The target is a PaaI family thioesterase from Vibrio aestuarianus: MTAQIVATEKMQGYRGVMQGGLISTLHDSAMTHCLFAKDIHAMTAELTVRYLSPVPLYQSLTVETTLIKQKRTIYYLDSSIFCGEQCLSTATAKFMCQGNNEYFKK

The starting antibody Fv, numbered sequentially along each chain: VH: QVQLVQSGAEVKKPGSSVKVSCKASGGTYDVFEFSWVRQAPGQGLEWMGRIIDRTLIPNYAQKFQGRVTITADKSTSTAYMELSSLRSEDTAVYYCARLEYTDDPDEKNREYWGQGTLVTVSS VL: DIQMTQSPSSVSASVGDRVTITCRASQGVSNLLAWYQQTPGKAPKLLIYAASTLQSGVPSRFSGSGSGTDFTLTISSLQPEDFATYYCQQYGSSPATFGPGTKVDIK

A model of the two together, with the target as the first chain:
């Protein structure tokens, strides 16, 4: 149902931009891993990220992801990123099943 | 303004379980978490765990891992904490707290506390 | 788990006094530290988060400082309603942990 990825990452030069890119990548990677662990092969179709607090320098991050529901070929996921017990960001996403592996058969 | 109302006091025997509820009313923020903190008589505060509304994955202090279960029900805006295999040292007031996060630069995060629930474990 | 200590364990003070409470974490927690006030029979009340940020509705006589492992709560001029127990809490590492508390009593 869920995947937890503990990630550590160094802060980048342009805080607002680089933090957003880093946080979005962590959300997307964790969600992709969560689906892969369930043998679901799907690609990100939509990712919406909320940035609640700045990312502290040189701190460990915990990413929590949950598969919320499936509707036909669309998988809906939620994700939350923490430093310690502080929530830094949340995300919601839609993943599209790749023809239930048709795209990758040949 | 959010109000947190917890279930009433309980008296339990050793080896049993207790489930405390915490119902939230109000609240305008769409990212929030519930945490549980206990306080034994004459003692300090002890963090037990939390659950965030988005992923609904609980995180527990290691001391309670295997004995505590924290859940939330979005339809009733209620969080629950269940503690099993009760011992006399689990006698405490159990508090729930709700932290509301904002991304609005003109607002601050908000934190609310329930009134506490006394759980007494005695033979 | 990160161990938290507080000093002093108690202090006797008069209305108008400046009171300083220190909190130390066994490992760095950045600025992810909160201060709580608790009066007997009541739930804790958040005073300060992120080491120095005052919660809404908290009087300006309360201030916080510090980063990493060493943190300070200051009450610039103690008022009658400030006689309570004060707890620090780190939330920069999982699990969150509270300090043992500092009781502020009437002299």
């Amino acid at each position: 149902m869920t995947a937890q990825i503990v990630a550590t990452e160094k802060m980048q030069g342009y805080r607002g931009v680089m933090q957003g890119g880093l946080i979005s990548t962590l959300h997307d990677s964790a969600m992709t891993h969560c689906l892969f662990a369930k043998d679901i092969h799907a690609m990100t179709a939509e990712l919406t990220v909320r940035y609640l607090s700045p990312v502290p320098l040189y701190q460990s991050l915990t990413v929590e992801t949950t598969l919320i529901k499936q509707k036909r070929t669309i998988y809906y996921l939620d994700s939350s990123i923490f430093c310690g017990e502080q929530c830094l960001s949340t995300a919601t996403a839609k993943f599209m099943c790749q023809g239930n592996n048709e795209y990758f058969k040949k | 303004q959010v109000q947190l109302v917890q279930s009433g006091a309980e008296v339990k025997k050793p080896g049993s379980s207790v489930k405390v509820s915490c119902k939230a009313s109000g609240g305008t923020y769409d990212v929030f978490e519930f945490s549980w903190v206990r306080q034994a008589p004459g003692q300090g505060l002890e963090w037990m765990g939390r659950i965030i509304d988005r992923t609904l994955i609980p995180n527990y202090a290691q001391k309670f891992q295997g004995r505590v279960t924290i859940t939330a029900d979005k339809s009733t805006s209620t969080a629950y904490m269940e503690l099993s295999s009760l011992r006399s040292e689990d006698t405490a007031v159990y508090y729930c707290a709700r932290l509301e996060y904002t991304d609005d630069p003109d607002e601050k995060n908000r934190e609310y506390w329930g009134q506490g629930t006394l759980v007494t474990v005695s033979s | 788990d990160i161990q938290m200590t507080q000093s002093p364990s108690s202090v006797s003070a008069s209305v108008g006094d400046r009171v300083t409470i220190t909190c130390r974490a066994s490992q760095g927690v950045s600025n992810l530290l909160a201060w709580y006030q608790q009066t007997p029979g009541k739930a804790p009340k958040l005073l300060i988060y992120a080491a120095s940020t005052l919660q809404s509705g908290v009087p300006s006589r309360f201030s916080g400082s510090g980063s990493g492992t060493d943190f300070t709560l200051t009450i610039s001029s103690l008022q009658p309603e400030d006689f309570a127990t004060y707890y620090c809490q780190q939330y920069g590492s999982s699990p969150a942990t509270f300090g043992p508390g500092t009781k502020v009593d009437i002299k």

Every structure and binding effect described here is computed rather than measured.

## Mutant 1

Q: What does heavy D53->N + light L32->Y do? Heavy D53 has no stable target contact, and light L32 grazes target C83 and Q86.

A: Predicted binding is improved, making this the current lead. Light Y32 rests against both residues, and heavy R54 gains a salt bridge to target D78. The larger ring probably fills space better, though either change could be responsible.

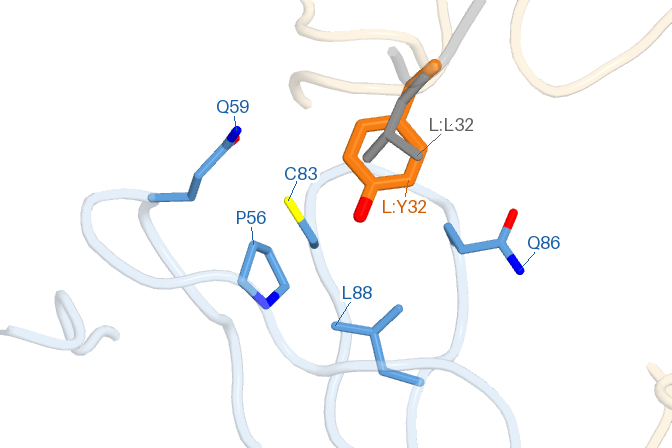
Light L32->Y, with the old side chain gray, the new one orange, and target residues including C83 and Q86 blue. Throughout, dashed lines are the polar contacts of just the one model drawn; a bond that most other predictions lack is treated as absent in the text.

## Mutant 2

Q: Heavy I52 lies against target F82 and C87, while light S94 hydrogen-bonds to target E85. How does heavy I52->D + light S94->T fare?

A: Predicted binding is greatly reduced. No reliable pose emerges, and the two changes cannot be separated here.

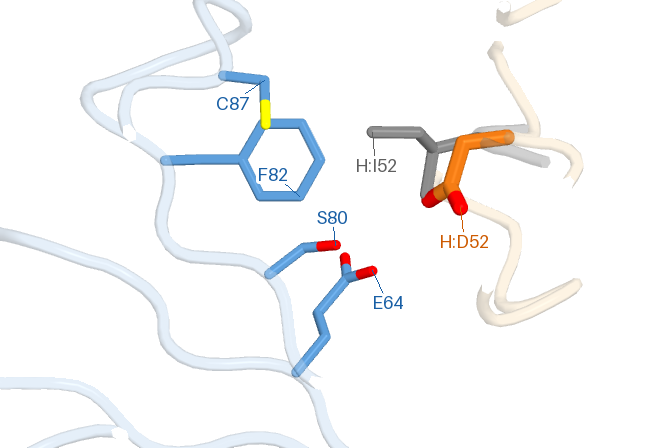
Heavy I52->D, overlaid on the lead's pose near target F82 and C87.

## Mutant 3

Q: What about heavy I52->D + light G92->S + light S94->T? The additional position, light G92, brushes target C83 and G84.

A: Again, predicted binding is sharply reduced, with no dependable structure. The serine does not rescue the pair.

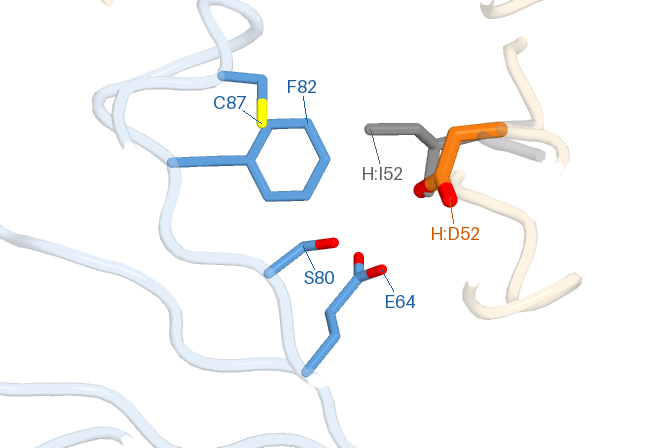
Heavy I52->D, placed on the lead's pose beside target E64 and F82.

## Mutant 4

Q: What happens with light G92->S alone, at that slight contact with target C83 and G84?

A: The result is much reduced predicted binding and an uncertain pose. Glycine allows unusual backbone shapes, so serine may strain the loop in these surroundings.

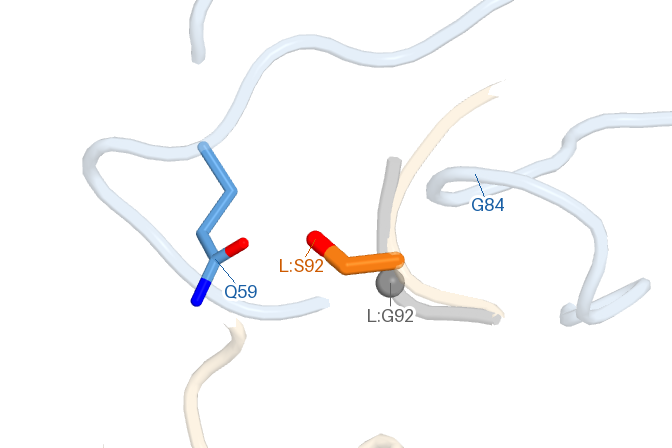
Light G92->S, overlaid on the lead's pose near target Q59 and G84.

## Mutant 5

Q: And heavy I52->D alone, replacing the side chain against target F82 and C87?

A: By itself, it leaves predicted binding greatly reduced and the pose unresolved. An acid replaces a hydrophobic contact in a region already holding target E64, target E85 and heavy E33, perhaps concentrating too much negative charge.

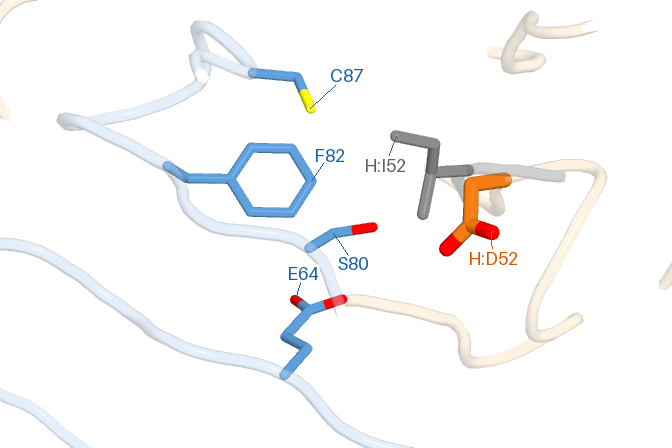
Heavy I52->D, set on the lead's pose among target E64, S80, F82 and C87.

## Mutant 6

Q: How does heavy I52->D + light G92->S behave, altering the contacts with target F82 and C87 and with target C83 and G84?

A: Predicted binding is strongly reduced, without a trustworthy pose. Neither change compensates for the other.

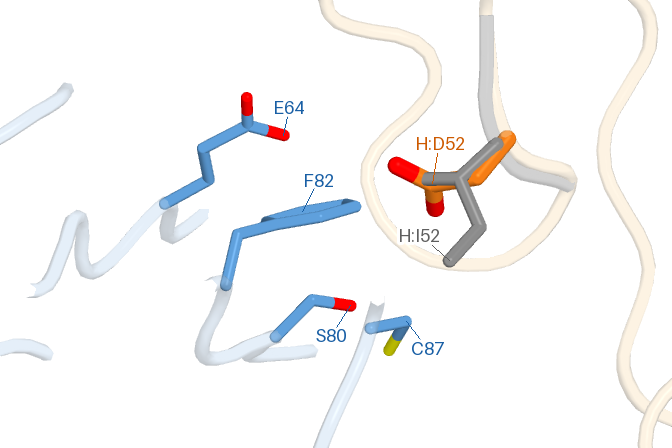
Heavy I52->D, superimposed on the lead's pose by target S80 and F82.

## Mutant 7

Q: Heavy E33 skims target F82 and E85, light G92 brushes target G84, and light S94 bonds to target E85. What follows from heavy E33->V + light G92->S + light S94->T?

A: Predicted binding is improved, and all three changes enter the current lead. Light S92 forms a backbone-to-backbone hydrogen bond with target G84, light T94 keeps the bond to target E85, and light A96 settles against that glutamate. Heavy V33 has no steady contact, but removing an acid near target E85 plausibly relieves repulsion. The effect of light S92 evidently depends on its company.

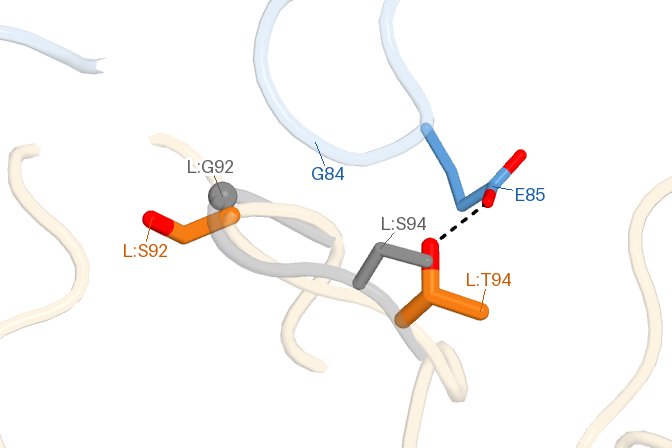
Light S94->T + light G92->S, with target G84 and E85.

## Mutant 8

Q: In this lead, heavy I52 still meets target F82 and C87. What does heavy I52->D do here?

A: Predicted binding is improved, giving a new current lead. Heavy D52 hydrogen-bonds to target S80 and touches F82, despite lying near target E64. Heavy V33 now reaches target F82, while heavy R54 adds packing against target D78 and a bond to the S79 backbone.

This design differs from mutant 3 only by heavy E33->V. Removing one acid probably makes another affordable.

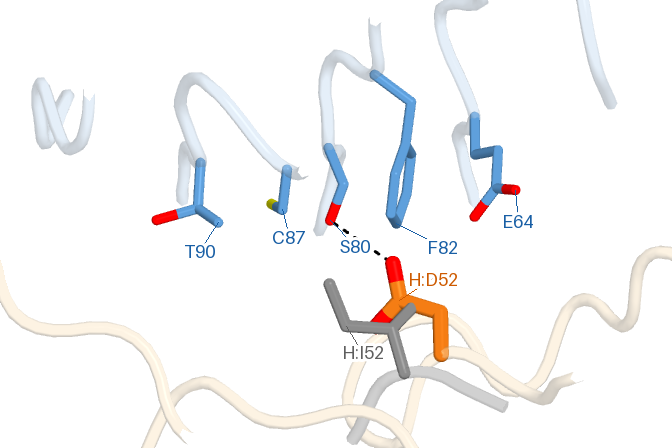
Heavy I52->D, with target E64, S80 and F82.

## Mutant 9

Q: Heavy R54 forms a salt bridge with target D78, lies against T90, and hydrogen-bonds to S80 and the backbone of S79 and A91. What comes of heavy R54->I?

A: Predicted binding is severely reduced, and no pose is convincing. The likely cause is that isoleucine supplies neither the charge nor the side-chain hydrogen bonds.

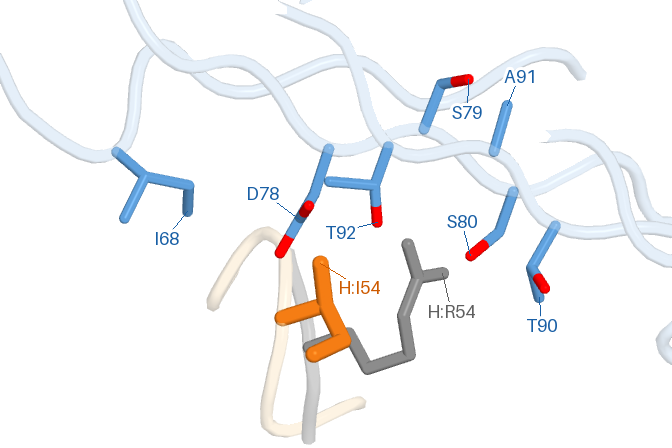
Heavy R54->I, overlaid on the lead's pose near target D78, S80 and T90.

## Mutant 10

Q: Heavy V33 contacts target F82, while heavy Y101 covers target L52 and C87 and bonds to the backbone of E85 and C87. What of heavy V33->G + heavy Y101->I?

A: The pair shows greatly reduced predicted binding and no reliable structure. Both residues shrink, presumably costing packing, but their shares are unknown.

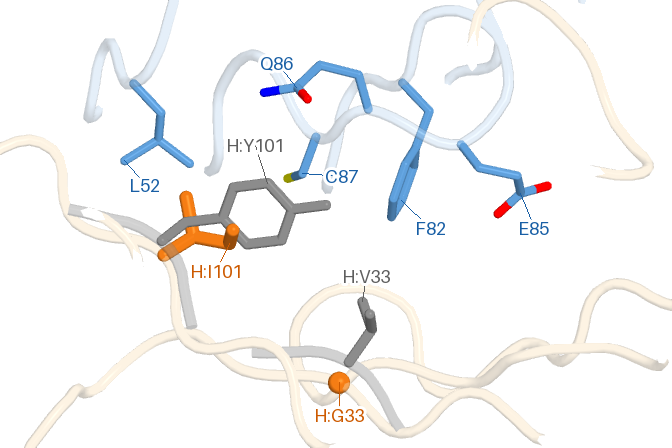
Heavy V33->G + heavy Y101->I, placed on the lead's pose near target L52, F82 and C87.

## Mutant 11

Q: How does heavy V33->L + heavy D52->F + light Y32->L fare? Both heavy residues touch target F82, heavy D52 bonds to target S80, and light Y32 covers target C83 and Q86.

A: Predicted binding is much reduced. Heavy L33 and F52 still meet target F82, but the bond to S80 disappears, and light L32 loses packing against target Q86. Heavy R54 loses its bonds to target S79 and S80 and sits near the similarly charged target R50. Added bulk may displace it, although no single change is isolated.

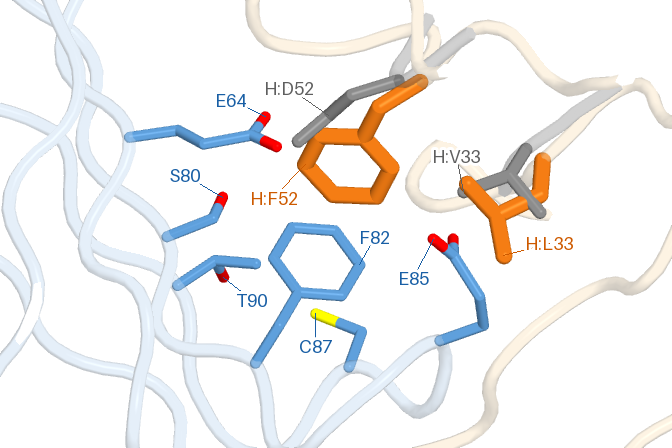
Heavy V33->L + heavy D52->F, with target S80, F82 and C87.

## Mutant 12

Q: Heavy N109 grazes target Q86. What is the effect of heavy N109->H?

A: Predicted binding is essentially unchanged, so the current lead stays. Histidine only brushes target L52, S53 and Q86, suggesting a peripheral position.

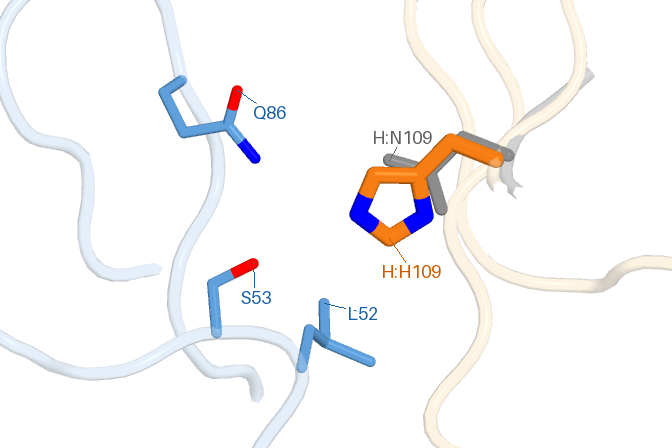
Heavy N109->H, with target L52, S53 and Q86.

## Mutant 13

Q: Heavy R54 pairs with target D78, heavy Y101 covers target L52 and C87, and light S30 skims target Q59. What does heavy R54->E + heavy Y101->R + light S30->I give?

A: It gives sharply reduced predicted binding and no settled pose. An acid facing target D78 could repel, and arginine may suit the hydrophobic patch poorly, but the causes remain entangled.

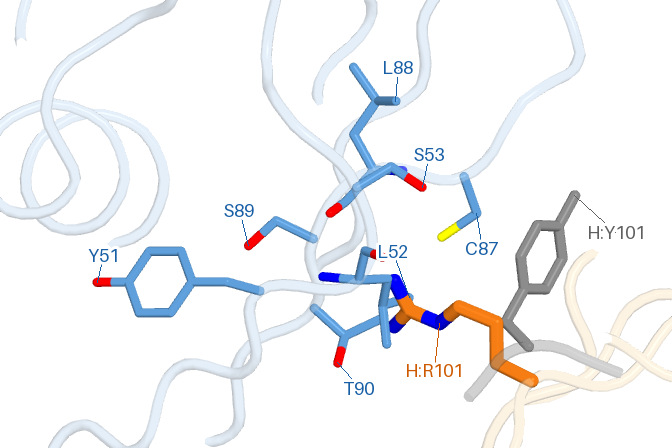
Heavy Y101->R, overlaid on the lead's pose near target L52 and C87.

## Mutant 14

Q: What about heavy Y101->F, where tyrosine both packs against target L52 and C87 and bonds to the target backbone?

A: Predicted binding is about unchanged, and the change is not kept. Heavy F101 lies against target Q86 and C87 without those bonds. Heavy N59 loses its bond to target E85, while heavy R50 gains one to the target G84 backbone. The ring appears to matter more than its hydroxyl.

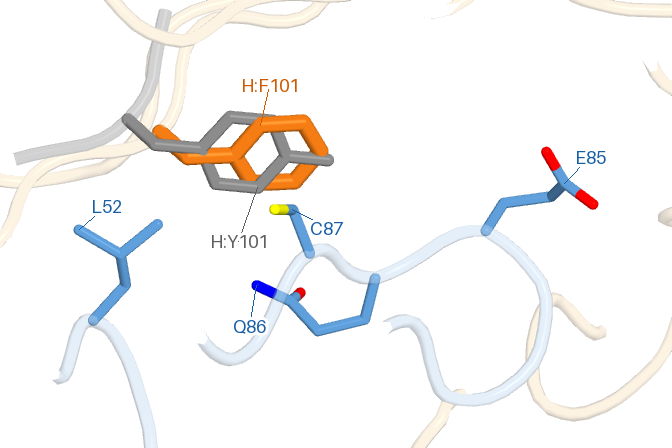
Heavy Y101->F, with target L52, E85, Q86 and C87.

## Mutant 15

Q: Heavy D30 forms a salt bridge with target R50, while heavy R50 bridges target E64 and E85 and touches F82. How does heavy D30->L + heavy R50->Q turn out?

A: Predicted binding is greatly reduced, leaving the pose uncertain. Neutral replacements cannot keep those salt bridges, a likely explanation, though either loss could dominate.

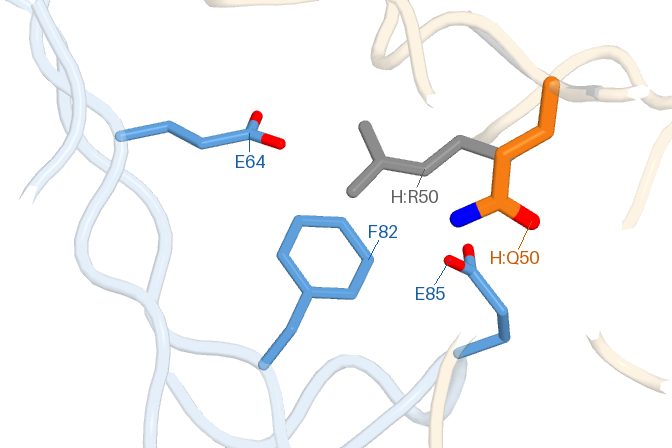
Heavy R50->Q, set on the lead's pose near target E64, F82 and E85.

## Mutant 16

Q: What results from heavy Y101->F + heavy N109->D + light Y32->L? Heavy Y101 covers target L52 and C87, heavy N109 grazes target Q86, and light Y32 meets target C83 and Q86.

A: Predicted binding is strongly reduced, with no dependable pose. Since heavy F101 is tolerated alone, suspicion falls on the added acid, the lost light-chain ring, or the combination.

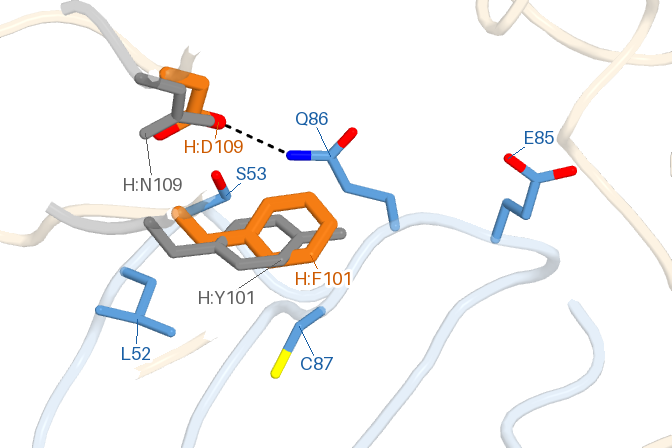
Heavy Y101->F + heavy N109->D, with target L52, Q86 and C87.

## What the predictions favor

The best design is mutant 8, with predicted binding greatly improved over the start. It carries heavy E33->V + heavy I52->D + heavy D53->N + light L32->Y + light G92->S + light S94->T.

Its sequence: VH: QVQLVQSGAEVKKPGSSVKVSCKASGGTYDVFVFSWVRQAPGQGLEWMGRIDNRTLIPNYAQKFQGRVTITADKSTSTAYMELSSLRSEDTAVYYCARLEYTDDPDEKNREYWGQGTLVTVSS VL: DIQMTQSPSSVSASVGDRVTITCRASQGVSNYLAWYQQTPGKAPKLLIYAASTLQSGVPSRFSGSGSGTDFTLTISSLQPEDFATYYCQQYSSTPATFGPGTKVDIK

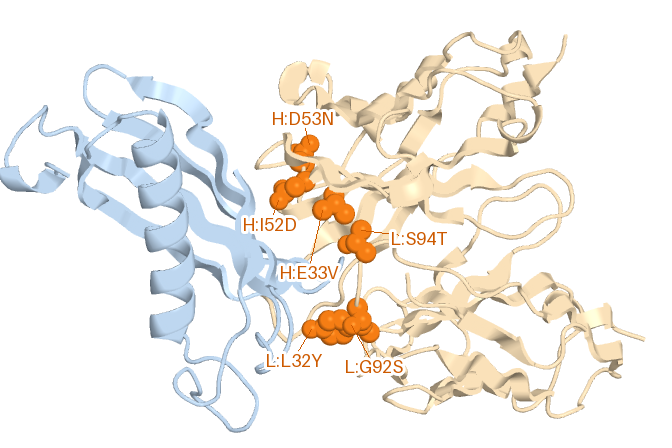
The whole final complex, with the target pale blue, the binder pale orange, and side chains differing from the start as orange spheres.

The predictions favor complementary charges around a hydrophobic patch: arginine at heavy 54 for target D78, arginine at heavy 50 for target E64 and E85, and acids at heavy 30 and the untested heavy 103 for target R50. They also favor aromatic rings at heavy 101 and light 32, against target C87, C83 and Q86. Small polar residues at light 92 and 94 suit the target's G84–E85 turn when accompanied by valine at heavy 33, which also lets aspartate at heavy 52 help.

They argue against removing those arginines or rings, enlarging heavy 33 and 52 together, and placing acids at both positions at once. A change that reduces predicted binding alone can still improve it once its neighbors differ.